# Mutating a nanobody against a YolD-like protein

The target is a YolD-like family protein from Schinkia azotoformans.

Target sequence: MIKDRGTKKWVAMMLPEHVGMVKQSWKDAEKLPKPILDEQALEEIERSILEANETKSELIITYWENGAFKNIIGHVHSIITHQKAIRIEDKFEMRHTVKFSDIIDIRLN

Starting nanobody, numbered sequentially along the chain: QVQLVESGGGLVQPGRSLRLSCAASGYTGEFLLMAWYRQAPGKQRELVASILSGGNTYYADSVKGRFTISRDNGKNTVYLQMNSLKPEDTAVYYCNVGIFGYWGQGTQVTVSS

All structures and binding effects described here are predicted by computation and have not been measured.

## 1. L32F + F100E

L32F + F100E scores far below the starting design, which remains the current lead. Originally, binder L32 in CDR1 lies against target E46, I49, L50 and I79, while binder F100 in CDR3 meets target L42, I45 and F100. The variant cannot be placed reliably. Phenylalanine may crowd the first site, and glutamate brings negative charge to an already acidic region.

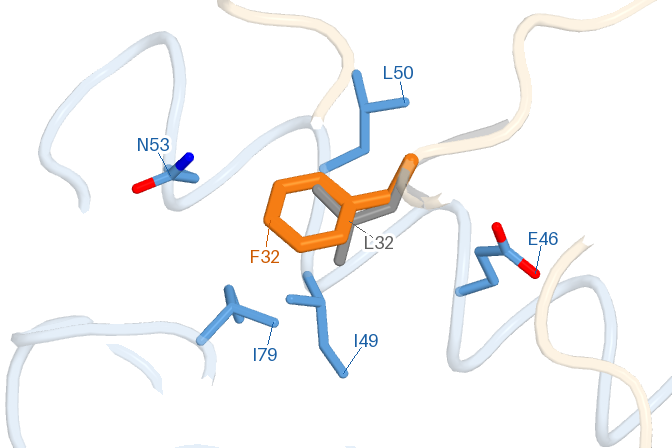
L32F laid onto the earlier design's pose near target E46, I49, L50 and I79, with the old side chain gray, the new one orange and target residues blue. Here and below, any dashes link polar atoms that lie close in one sampled model; the text follows the consensus of the predictions, so the two can differ.

## 2. L32K + S53T

L32K + S53T is predicted to be very harmful and is dropped. No dependable binding geometry emerges. Binder S53 in CDR2 only grazes target L50, so the likelier cause is a charged lysine in the largely hydrophobic site of binder L32.

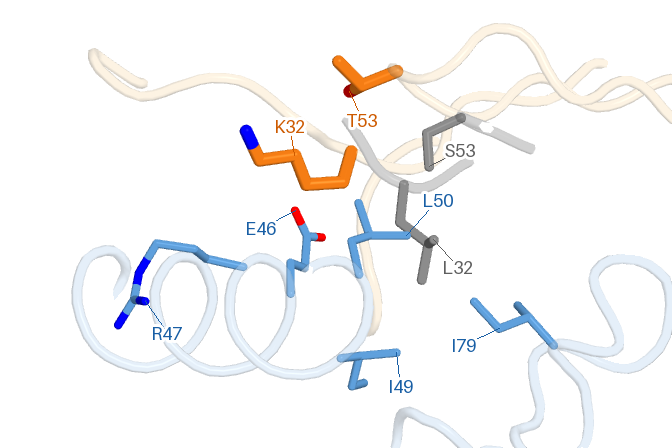
L32K + S53T near target E46, I49, L50 and I79.

## 3. E30I + F100R

E30I + F100R outperforms the starting design in silico and becomes the current lead. In CDR1, isoleucine keeps the contact with target L50 while removing a negative charge near target E54. Binder R100 gives up target I45 and F100, retains L42 and forms a salt bridge with E39. Binder L32 and L33 now reach target F100, and binder I99 reaches I45, although L33 leaves target T81. Both mutations plausibly suit the acidic surface.

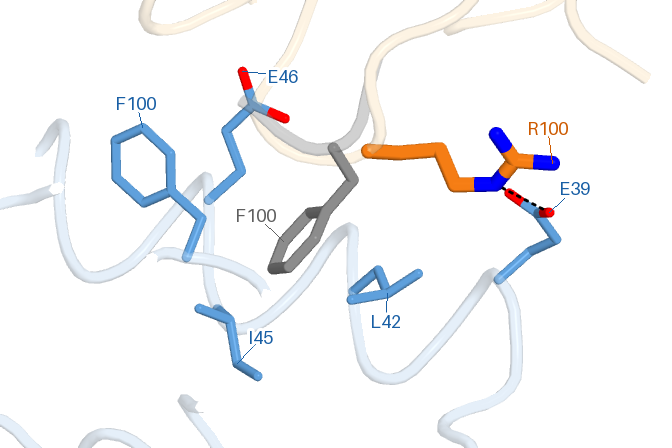
F100R with target E39, L42, I45, E46 and F100.

## 4. L52F + I99Y

L52F + I99Y falls far below the current lead and is discarded. In the lead, binder L52 in CDR2 rests on target I79, and binder I99 in CDR3 contacts target I45, E46 and F100. The variant's placement is uncertain, perhaps because these sites lack room for aromatic rings.

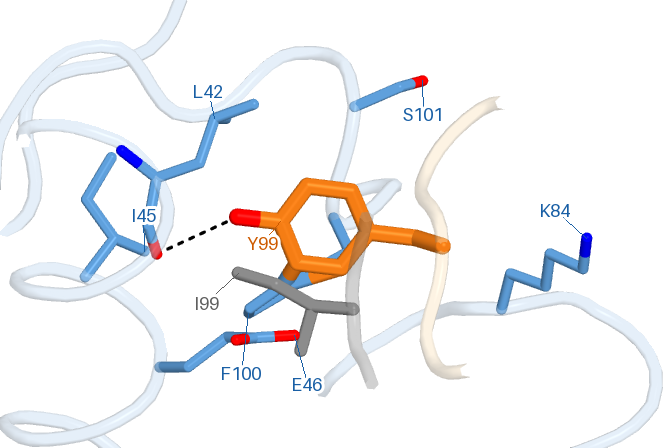
I99Y near target L42, I45, E46 and F100.

## 5. L32Y + L33V + L52Y

L32Y + L33V + L52Y underperforms badly in silico, leaving the lead unchanged. No trustworthy complex is predicted. Tyrosines may overfill the space around target I79, which binder L32 and L52 both touch, while valine may be too short to preserve the contact of binder L33 with target F100.

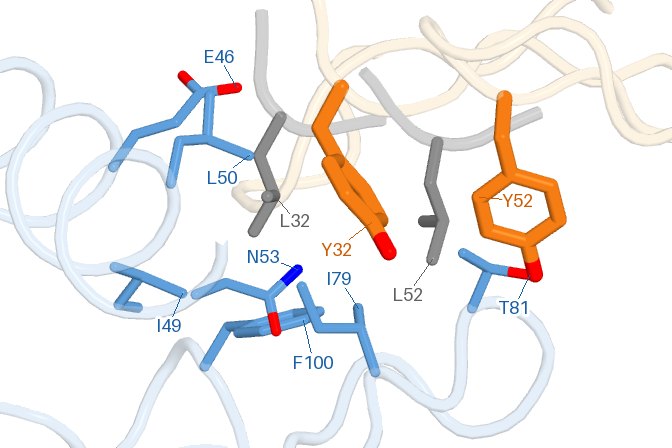
L32Y + L52Y near target I49, L50, I79 and T81.

## 6. Y27R + I30L + L33F

Y27R + I30L + L33F is predicted to be helpful and is adopted as the current lead. Binder Y27 in CDR1 leaned on target E43, whereas R27 forms a salt bridge with E46. Binder F33 spans target T81 and F100, where leucine reached only F100. Binder L30 merely brushes target L50, S53 loses its contact there, and R100 loses its bridge to target E39. The new charge pair and broader ring probably outweigh these losses, though their contributions cannot be separated.

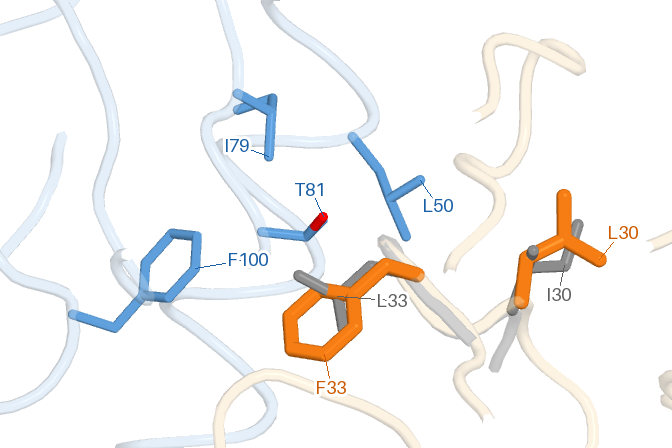
L33F + I30L with target L50, I79, T81 and F100.

## 7. R27K + S50T + I99D

R27K + S50T + I99D scores far below the current lead and is rejected. The modelled complex is too uncertain to interpret. Aspartate replaces the hydrophobic binder I99 beside target E46 and F100, where repulsion is plausible. Threonine could also disturb the hydrogen bond from binder S50 in CDR2 to target T81, and lysine alters the binder's salt-bridging residue.

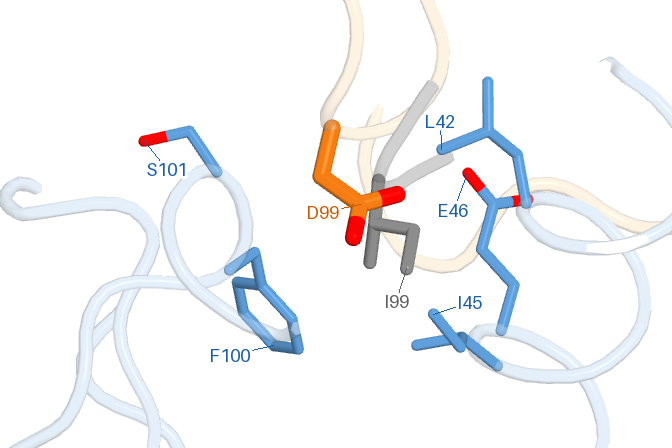
I99D near target I45, E46 and F100.

## 8. L30D + Y58Q + I99H

A large loss is predicted for L30D + Y58Q + I99H, so the lead stands. The variant finds no well-defined position. Aspartate restores negative charge near the acidic target, glutamine removes the CDR2 ring that lies against target H82, and histidine puts a polar ring beside target F100. Any of these could contribute.

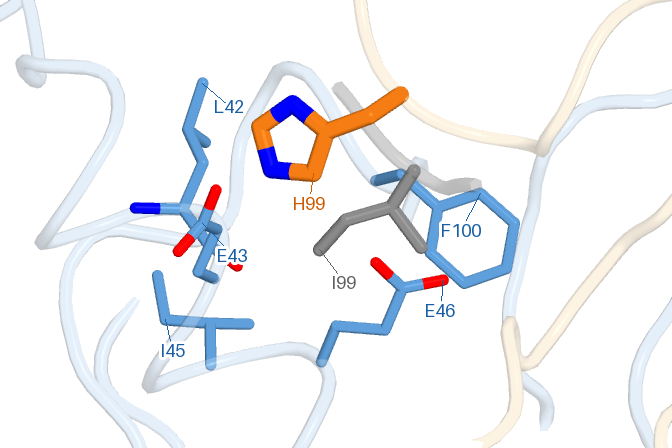
L30D + Y58Q + I99H's I99H mutation laid onto the earlier design's pose, near target I45, E46 and F100.

## 9. L32G + G98F

L32G + G98F is predicted to be strongly harmful and is set aside. Binder G32 keeps the backbone hydrogen bond to target E46 but loses all of leucine's side-chain contacts. In CDR3, G98 hardly met E46, while F98 reaches target F100. Binder R27 shifts from target E46 to E43, I99 loses its hydrogen bond to E46, and F33 gains contacts with E46 and L50. This rearrangement apparently cannot replace the missing leucine.

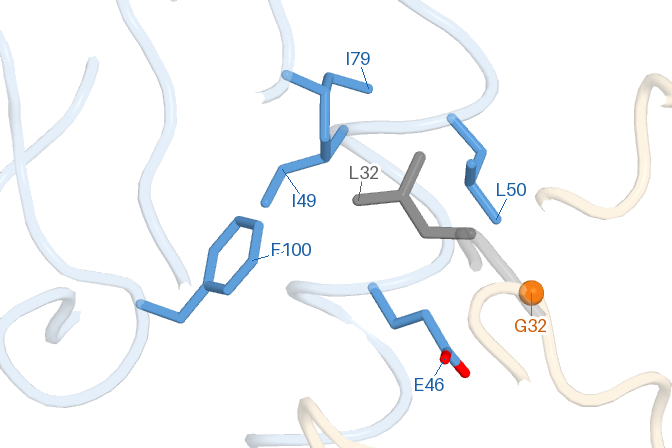
L32G with target E46, I49, L50, I79 and F100.

## 10. R27K + S50R

R27K + S50R scores far below the current lead and is not kept. Binder K27 loses the salt bridge to target E46 and only skims E43, suggesting that positive charge alone is insufficient. Binder R50 touches and hydrogen-bonds to target T81, as serine did. Binder R100 regains its bridge to target E39, but Y102 in CDR3 loses contact with that residue.

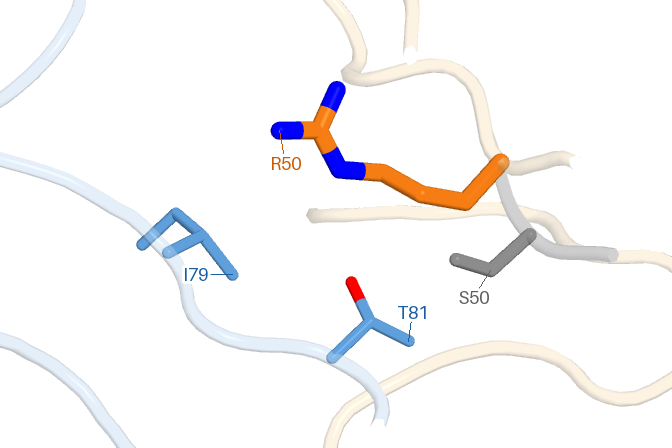
S50R with target I79 and T81.

## 11. F31Y + R100L

F31Y + R100L underperforms the current lead in silico and is dropped. Either ring at binder position 31 in CDR1 makes only glancing contact with target E46 and L50. Binder L100 adds target E39 and E43 to arginine's contact with L42, while binder Y102 loses E39. An uncharged leucine probably suits these glutamates less well.

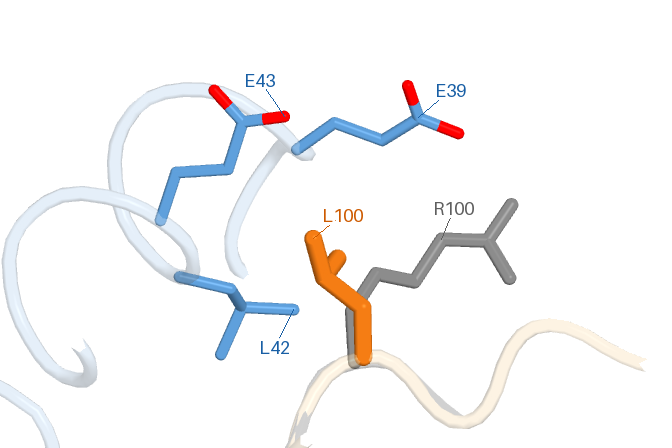
R100L with target E39, L42 and E43.

## 12. F33N + R100N

F33N + R100N is predicted to be very harmful, and the lead is retained. Binder N33 still touches target T81 but no longer target F100. Binder N100 keeps the contact with target L42 but lacks a charge. Binder L52 also takes over from S50 in lying against target T81. Losing both an aromatic contact and a positive charge may explain the drop.

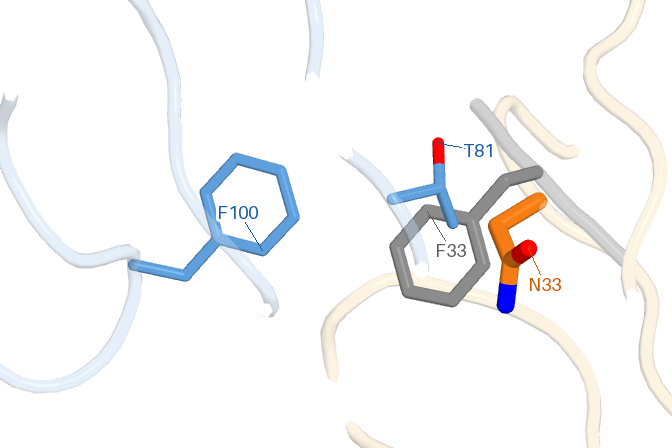
F33N with target T81 and F100.

## 13. L32V + Y58W

L32V + Y58W scores below the current lead and is discarded. Binder V32 preserves leucine's contacts except that with target F100, and binder W58 meets target H82 more faintly than tyrosine did. Binder R100 recovers its salt bridge with target E39, which seemingly fails to offset the looser fit.

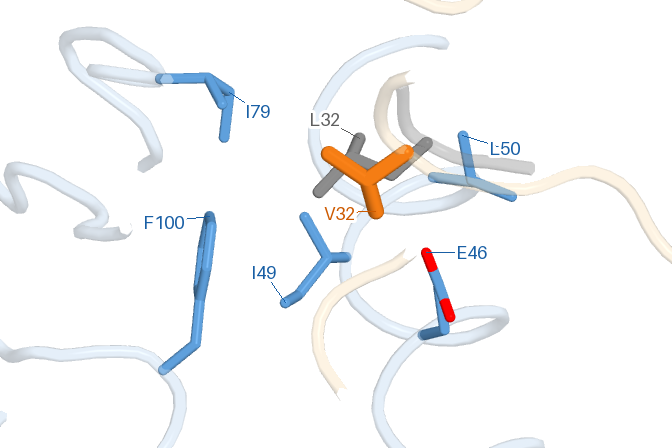
L32V with target E46, I49, L50, I79 and F100.

## 14. R27H + L30Y

In silico, R27H + L30Y underperforms by a wide margin and is rejected. Histidine, usually neutral, loses the salt bridge to target E46 and only grazes E43. Binder Y30 stays peripheral like leucine, brushing target L50 and now E54. Binder R100 gains a bridge to target E43, apparently a poor substitute.

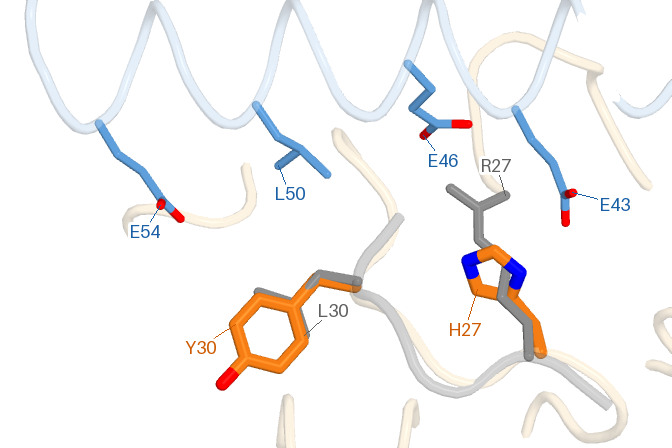
R27H + L30Y with target E43, E46, L50 and E54.

## 15. L32F + F33R + S50N

L32F + F33R + S50N falls far below the current lead, which stays in place. No credible arrangement is predicted. Phenylalanine may crowd the site of binder L32, arginine replaces the ring facing target F100 with a charge, and asparagine may not reproduce serine's hydrogen bond to target T81.

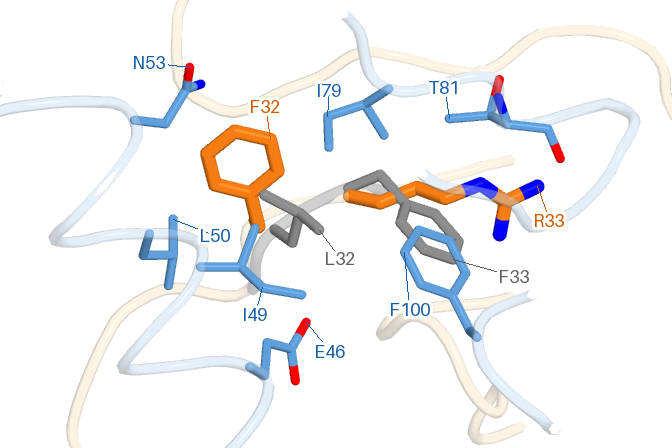
L32F + F33R laid onto the earlier design's pose, near target I49, I79, T81 and F100.

## 16. L32W + S50D + G98Q

L32W + S50D + G98Q is predicted to be highly harmful and is abandoned. Its orientation on the target is unresolved. All three mutations add bulk: tryptophan in the leucine's hydrophobic site, a charged aspartate beside target T81, and glutamine where glycine sat near target E46. Crowding is one possible explanation.

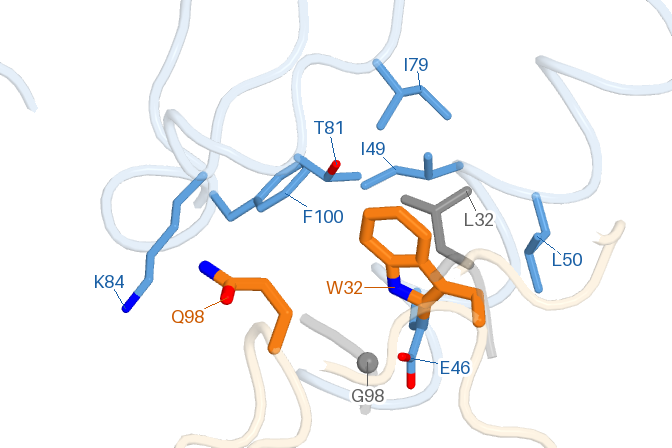
L32W + G98Q near target E46, I49, I79 and F100.

## 17. R27Y + F33N + L52F

R27Y + F33N + L52F scores far below the current lead and is not carried forward. The variant lacks a reliable binding mode. It removes the arginine that pairs with target E46 and the ring that covers target F100, and enlarges the side chain facing target I79, so several causes are possible.

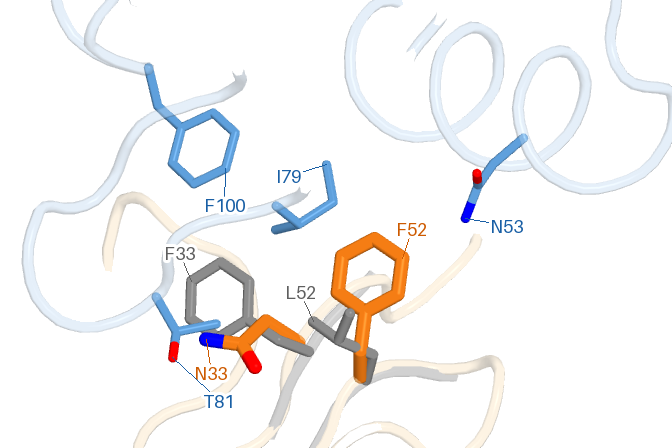
F33N + L52F laid onto the earlier design's pose, near target I79, T81 and F100.

## 18. R27H + F31V

R27H + F31V underperforms sharply in silico, and the lead is unchanged. Binder H27 makes no persistent target contact, while V31 remains as marginal as phenylalanine. Binder R100 now bridges to target E43 and E46, but binder F33 loses target F100. Moving the charge pairing to CDR3 does not appear to compensate.

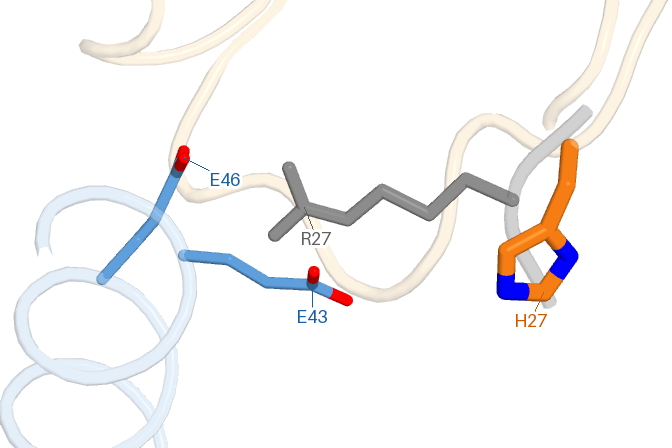
R27H with target E43 and E46.

## The final design and the target's preferences

The best design comes from step 6. It carries Y27R + E30L + L33F + F100R relative to the start, scores far above it, and has a confidently predicted interface.

Final sequence: QVQLVESGGGLVQPGRSLRLSCAASGRTGLFLFMAWYRQAPGKQRELVASILSGGNTYYADSVKGRFTISRDNGKNTVYLQMNSLKPEDTAVYYCNVGIRGYWGQGTQVTVSS

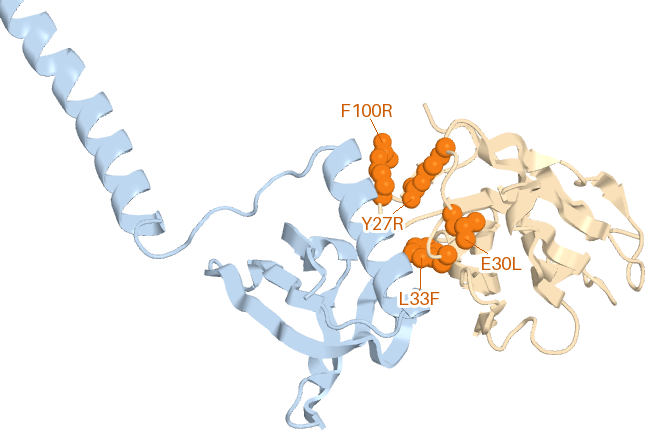
The whole final complex, with the target pale blue, the binder pale orange and side chains that differ from the start as orange spheres.

Because every step combines mutations, preferences at single positions are inferences. The predictions favor medium-sized aliphatic side chains at the center: binder L32 against target I49, L50, I79 and F100, binder I99 against target F100, and binder L52 against target I79. Binder L32 and I99 also hydrogen-bond to target E46 through their backbones. Around this core, the favored residues are an aromatic binder F33 over target T81 and F100, a small hydrogen-bonding S50 at target T81, L47 and Y58 at target H82, and Y102 at target E39.

Along the target's acidic helix, the predictions favor arginine at binder position 27, paired with E46, and at binder position 100, beside L42. They disfavor acidic residues at binder positions 30, 99 and 100, aromatic rings at 32, 52 and 99, shrinking L32, polar replacements for F33, and lysine or histidine in place of R27.